Q: What surface does this 92-residue minibinder cover on its target, a DUF1798 family protein from Pontibacillus?

The target sequence is: MDHTLQKLIYDVKQRLDKLKAQYLLLDKPSDKKDRALFEKVKRETDPLFTLIQQWYDESIQYSKMNAHTNVFPIQLQNTKDNFELVLMHSYYIDVPKKRYMELYHSIHYVLNQQLDDLQ

The starting binder is: SRRVRRLEREAKRLARKISRIVSRAGNYEYFKAFVQGRRLASKARQYRKDADDDPSLAPEKERLARRAVRKLRRVIRKLEKELARVEAEAAS

Predicted starting complex, target first:
């Protein structure tokens, strides 16, 4: 159970770092209305929507079973929401770097707090 | 509660409707709405779970679920207007 959540946390962290590298590398698309771009983005992000949902469900369960956790359900919900925004921003480059990095760091903060709780 | 479950079902239905519209339009503006729809449906599901776990919370969770459903309906209205515009432009 805890092993499963720990693996999901590391998977989310790894994917988040790849998304950041992509955001920093890519230019804003010339045509955000392009259908082929949308289909590529949907195809590549679908597994990540699944991953963050799995992470969220396991995290909520852990929080209910462990009264001493320092990571509360509202933080888990916000982290899931922020990760889903980062997915979009990483492909469409549609926010300034400062905003992107705020989301990036806020997600890692919560994930790192979870790892501390699991230790 | 029964009312929170009904609102959760409506939120899920509306989120599926958003997904169908997004599939037809296939661009960035609709991807944003897809993300928002997922968030709102997830909130409604959590409100239902919270009310099931503690029935004394049901009135509060019902209010929150109604708000989520209202937001979903607004998103759909915007998307339907934009889809109509896109389809009209494609036909001209």
């Amino acid at each position: 159970m805890d092993h499963t959540l720990q693996k999901l946390i590391y998977d989310v962290k790894q994917r988040l770092d790849k998304l950041k590298a992509q955001y920093l590398l890519l230019d804003k698309p010339s045509d955000k209305k392009d259908r082929a771009l949308f289909e590529k983005v949907k195809r590549e992000t679908d597994p990540l929507f699944t991953l963050i949902q799995q992470w969220y469900d396991e995290s909520i369960q852990y929080s209910k079973m462990n009264a001493h956790t320092n990571v509360f359900p509202i933080q888990l919900q916000n982290t899931k929401d922020n990760f889903e925004l980062v997915l979009m921003h990483s492909y469409y480059i549609d926010v300034p770097k400062k905003r992107y990095m705020e989301l990036y760091h806020s997600i890692h903060y919560v994930l790192n707090q979870q790892l501390d709780d699991l230790q | 509660s029964r009312r929170v479950r009904r609102l959760e079902r409506e939120a899920k239905r509306l989120a599926r409707k958003i997904s169908r519209i997004v599939s037809r339009a296939g661009n960035y503006e609709y991807f944003k709405a897809f993300v928002q729809g997922r968030r709102l449906a997830s909130k409604a599901r959590q409100y239902r779970k919270d009310a099931d776990d503690d029935p004394s919370l049901a009135p509060e969770k019902e209010r929150l679920a109604r708000r989520a459903v209202r937001k979903l309906r607004r998103v759909i209205r915007k998307l339907e207007k934009e889809l109509a515009r896109v389809e009209a432009e494609a036909a001209s």

A: It covers a mostly helical face, where the target's F38, V41, F49, M88 and Y92 form a hydrophobic patch among charged residues. The binder's second helix supplies most of the contacts. All structures and binding outcomes here are computed predictions, with no experiment behind them.

Q: Each round mutates the best design so far. What happens to binding with S to D at position 19?

A: It likely stays put. Neither side chain at this first-helix position keeps a steady contact with the target, so the new charge has no evident partner. The starting design stays.

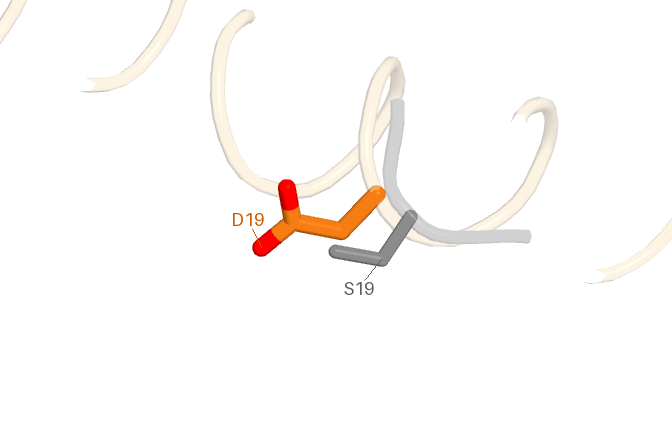
S to D at position 19, with the old side chain gray and the new one orange; target residues, blue in close-ups, are too distant to appear. The close-ups each come from a single predicted structure, whose polar contacts are dashed; the description keeps to bonds found in a majority of the models.

Q: Tell me plainly whether R to S at position 39 helps or harms.

A: It helps greatly in the prediction. In the second helix, the arginine lies against the target's D81 and forms a salt bridge with it, while serine makes a hydrogen bond instead. The binder's K43 now pairs with D81 and rests against the target's Q77, and the binder's S42 hydrogen-bonds to the target's Q53. The binder's R38 loses its salt bridge to the target's E84, but also escapes the like charge of the target's K80. A shorter, neutral residue may let this basic stretch settle more comfortably. S39 carries forward.

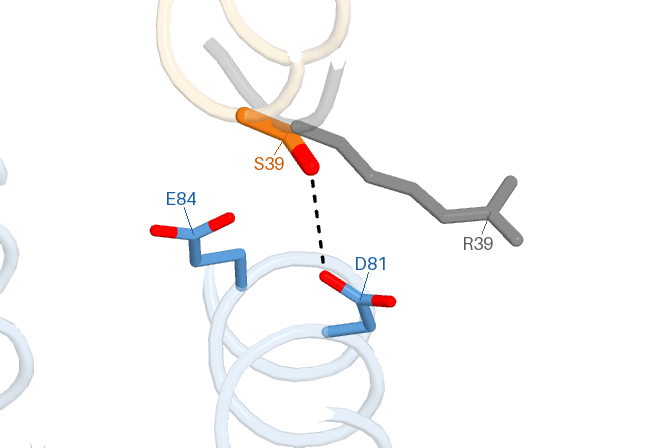
R to S at position 39, beside the target's D81 and E84.

Q: Does F to I at position 34 tend to improve binding or spoil it?

A: It is predicted to spoil it. This second-helix phenylalanine leans on the target's K42, whereas isoleucine only grazes F38. The binder's E29 gains contact with the target's K32, but its Y28 loses the target's M88 and a hydrogen bond to D94, and its F31 loses the target's F49. The ring may help seat those aromatic neighbours, and F34 stays.

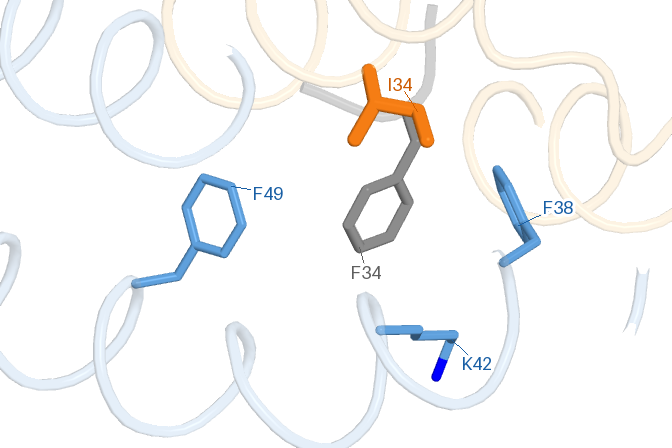
F to I at position 34, with the target's F38, K42 and F49.

Q: Should I expect R to K at position 45 to leave binding intact, or change it?

A: Expect a change for the worse. R45, in the second helix, forms a salt bridge with the target's D57, while lysine finds no lasting partner. Both are positive, so arginine's reach and broad, hydrogen-bonding tip probably matter. R45 remains.

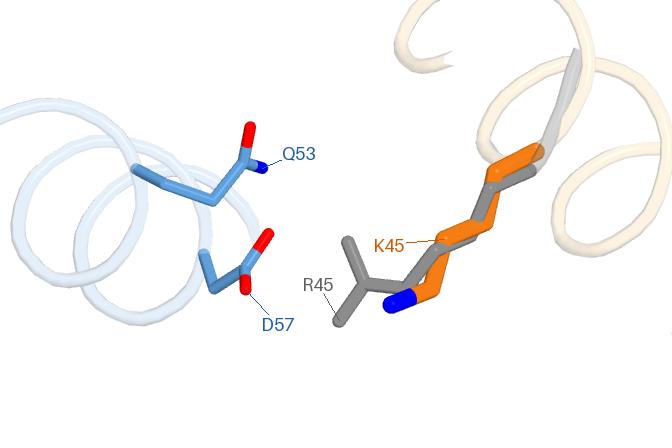
R to K at position 45, near the target's Q53 and D57.

Q: What happens with V to A at position 22?

A: Predicted binding goes up, and A22 joins the best design so far. Valine in the first helix sits against the target's F38, which alanine hardly reaches. The contacts alone do not explain the gain.

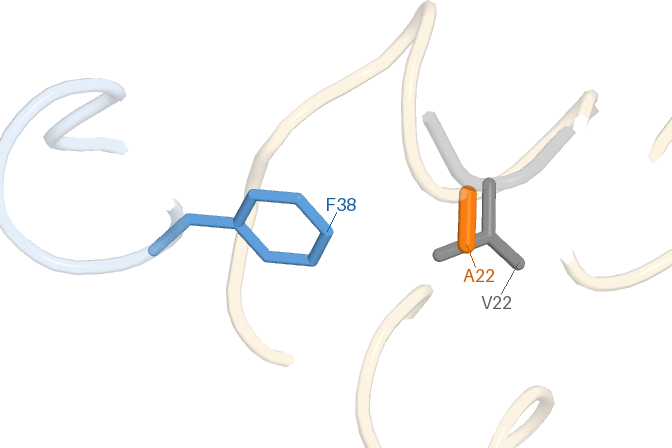
V to A at position 22, next to the target's F38.

Q: Does S to D at position 23, together with Y to A at position 30, help or harm?

A: The pair is predicted to help, and both carry forward. In the first helix, D23 keeps the backbone hydrogen bond to the target's R35 and adds a salt bridge to K42. In the second, Y30 has no stable target contact, while A30 brushes the target's F38. Elsewhere, the binder's E89 pairs with the target's K33, and the binder's V35 eases away from the target's E84. Because the mutations arrive together, neither can take the credit alone.

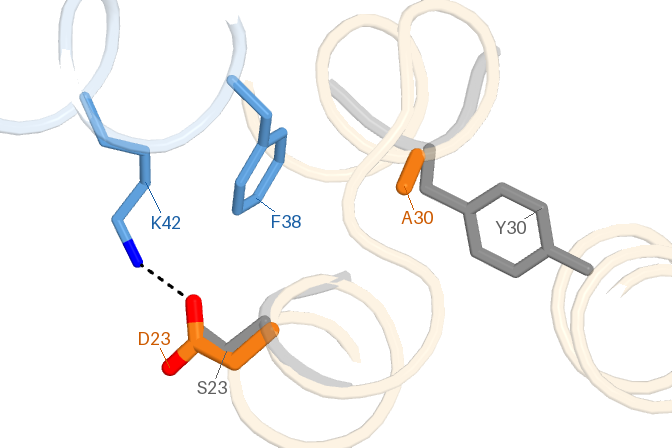
S to D at position 23 and Y to A at position 30, with the target's F38 and K42.

Q: Does D to E at position 53 improve binding or spoil it?

A: Neither, by the prediction. Both acids, far along the second helix, form a salt bridge with the target's K64. The longer glutamate also lies against that lysine, to no clear benefit, so D53 stays.

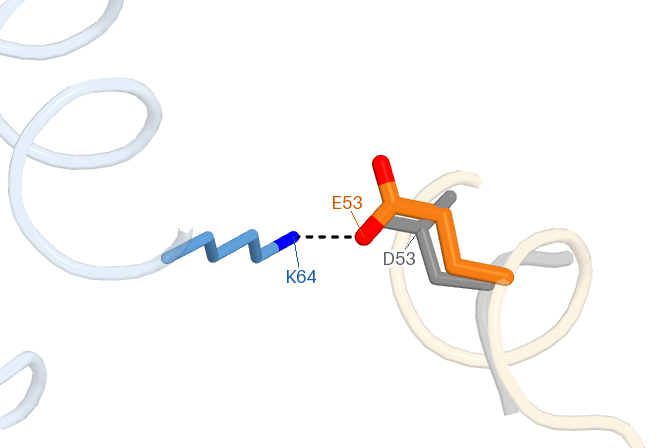
D to E at position 53, beside the target's K64.

Q: Should I expect R to E at position 24 to change binding?

A: Expect it to stay intact. This first-helix residue hydrogen-bonds to the target's R35 through the backbone, and the bond survives the charge reversal. That probably explains why the side chain matters little. R24 is retained.

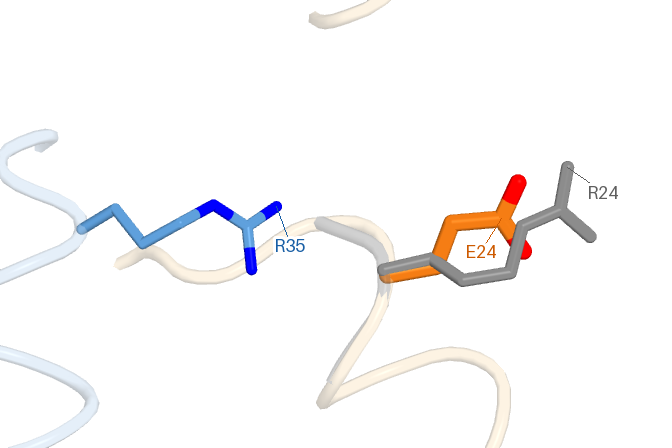
R to E at position 24, with the target's R35.

Q: What happens to binding with Y to F at position 28?

A: It likely holds level. Early in the second helix, either ring nestles against the target's K32, M88, Y92 and D94, and the backbone hydrogen bond with K32 persists. Removing the hydroxyl costs the hydrogen bond to D94, and the binder's N27 and E89 both lose the target's K33. The ring seems to matter more than its hydroxyl. Y28 stays.

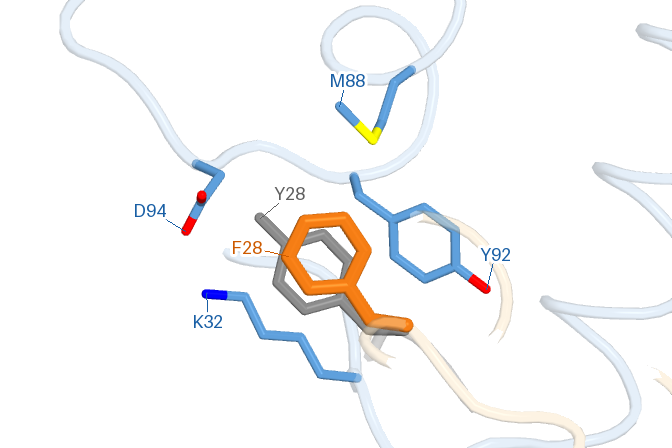
Y to F at position 28, among the target's K32, M88, Y92 and D94.

Q: Tell me whether V to I at position 35 helps or harms.

A: Neither, really, as modelled. This second-helix valine only skims the target's F49 and E84, while the larger isoleucine makes fuller contact with F49 and M88. The added hydrophobic contact brings no evident advantage, and V35 remains.

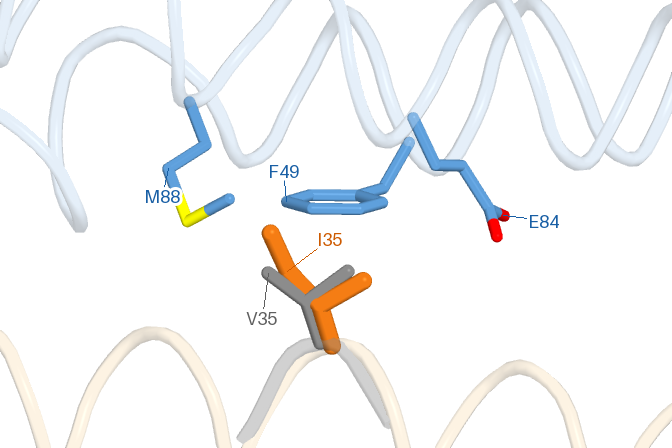
V to I at position 35, with the target's F49, E84 and M88.

Q: Does F to A at position 31 tend to improve binding or spoil it?

A: It tends to spoil it in the prediction. From the second helix, F31 spans the target's F38, V41, K42, F49, M88 and Y92, and alanine keeps only F38 and Y92. The binder's A22 and A30 close in on F38, and its S19 hydrogen-bonds to K42, but its N27, S39 and K43 lose their respective contacts with the target's K33, D81 and Q77. A methyl group probably cannot cover the hydrophobic patch as the ring does. F31 is kept.

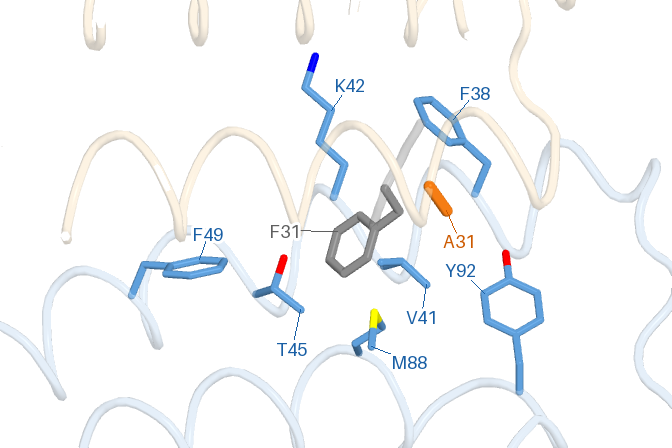
F to A at position 31, amid the target's F38, V41, K42, T45, F49, M88 and Y92.

Q: Should D to E at position 23 leave binding intact, or change it?

A: It is expected to leave it intact. Glutamate preserves both the backbone hydrogen bond to the target's R35 and the salt bridge to K42, so its extra length appears easy to accommodate. D23 stays.

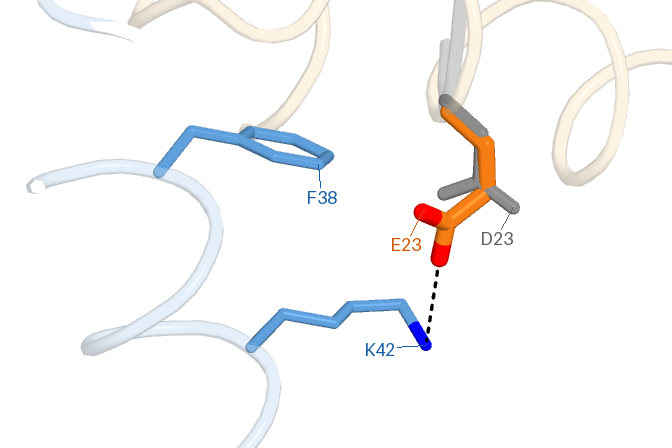
D to E at position 23, near the target's F38 and K42.

Q: What happens with D to V at position 23 plus E to M at position 89?

A: Predicted binding stays about the same. Valine keeps the backbone bond to the target's R35 and rests against K42 in place of the salt bridge. In the third helix, methionine gives up the salt bridge to the target's K33 and scarcely meets it. Those charge pairs look dispensable, at least in this combination. Neither mutation carries forward.

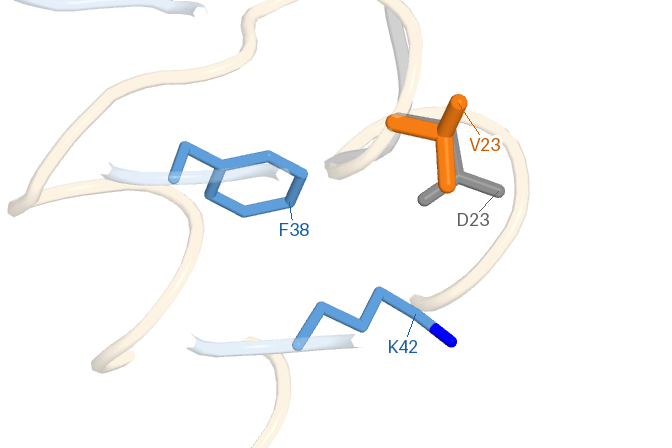
D to V at position 23, with the target's F38 and K42.

Q: Plainly, does R to Q at position 24 help or harm?

A: Neither, according to the prediction. Neutral glutamine makes the same backbone hydrogen bond to the target's R35, suggesting that a positive charge is unnecessary here. R24 remains.

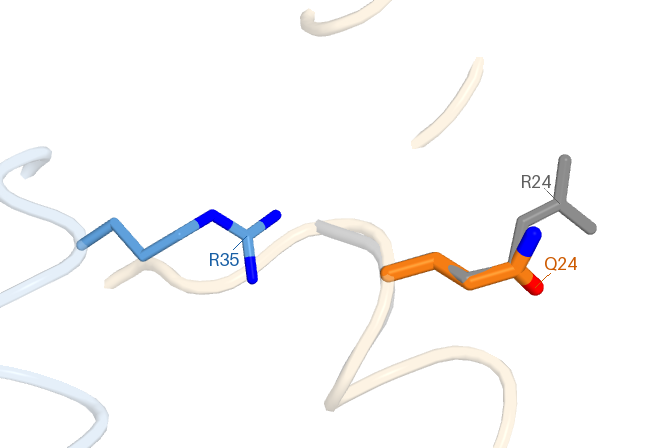
R to Q at position 24, beside the target's R35.

Q: Does R to D at position 24 improve binding or spoil it?

A: It seems to do neither in the model. The short acid keeps the backbone bond to the target's R35 but forms no salt bridge with it, despite their opposite charges. The best design so far is unchanged.

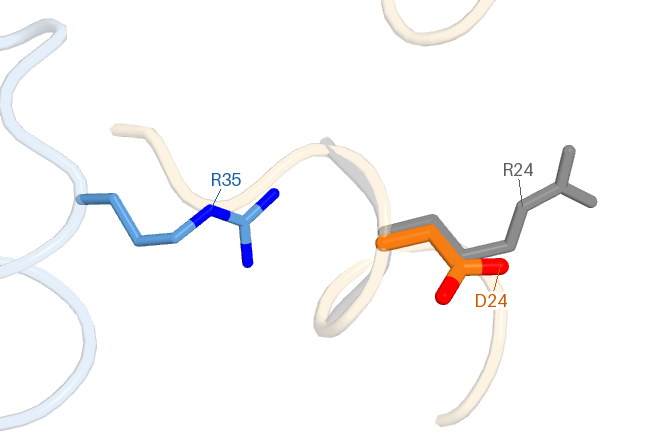
R to D at position 24, next to the target's R35.

Q: Should I expect F to K at position 34, with Q to W at position 46, to change binding?

A: Expect it to change for the worse. Both sit in the second helix. F34 lies against the target's K42 and F49, while lysine keeps F49 and forms a salt bridge with the target's D46. The binder's Q46 rests on the target's Y56 and I60, but tryptophan leaves both and just grazes P73.

The binder's F31 trades the target's K42 for T45, and its V35 and R38 regain the target's E84. Meanwhile, its D23 and S42 lose their bonds to the target's K42 and Q53. This suggests a shifted, less favorable fit, though the blame cannot be divided between the mutations. Neither is kept.

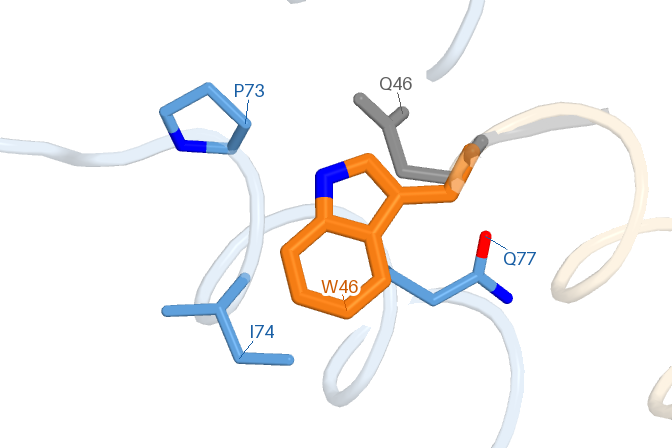
Q to W at position 46, with the old binder overlaid on the new pose beside the target's P73, I74 and Q77.

Q: What happens to binding with D to W at position 23?

A: It likely stays put. Tryptophan retains the backbone bond to the target's R35 and exchanges the salt bridge for contact with F38, E39 and K42. The binder's F31 also reaches the target's T45. The new contacts may offset the lost charge pair, or this side chain may simply matter little. D23 stays.

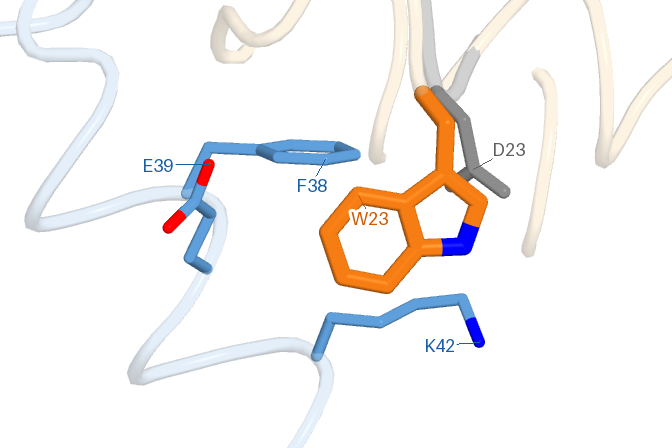
D to W at position 23, with the target's F38, E39 and K42.

Q: Which design is best overall?

A: The one combining R to S at position 39, V to A at position 22, S to D at position 23 and Y to A at position 30. It is predicted to be far better than the start, with a confidently modelled interface.

Its sequence is: SRRVRRLEREAKRLARKISRIADRAGNYEAFKAFVQGRSLASKARQYRKDADDDPSLAPEKERLARRAVRKLRRVIRKLEKELARVEAEAAS

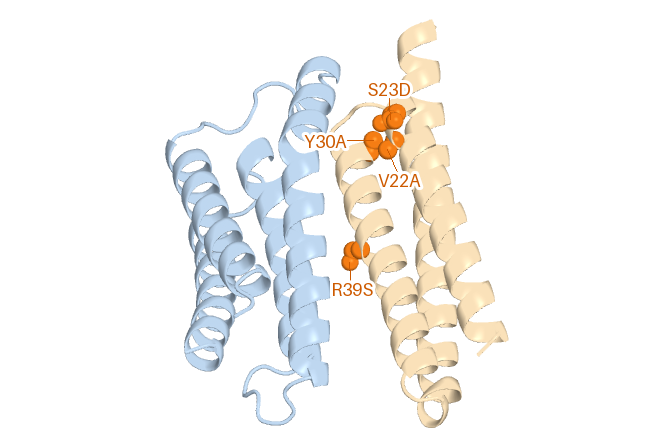
The whole final complex, with the target pale blue, the binder pale orange and side chains that differ from the start as orange spheres.

Q: What does this target want from a binder?

A: The predictions favor aromatic rings at binder positions 28, 31 and 34, covering the hydrophobic patch: tyrosine or phenylalanine at 28, and phenylalanine at the other two. Further along that helix, they favor a small serine over arginine at 39, facing the target's D81, and arginine over lysine at 45, reaching the target's D57. They also prefer alanine to valine at 22, and favor D23 and A30 as a pair, although 23 then accepts quite different side chains.

Position 24 is similarly tolerant, and slightly longer residues at 35 or 53 offer no predicted gain. The changes to avoid are stripping the ring from 31 or 34, putting lysine at 45, and combining lysine at 34 with tryptophan at 46.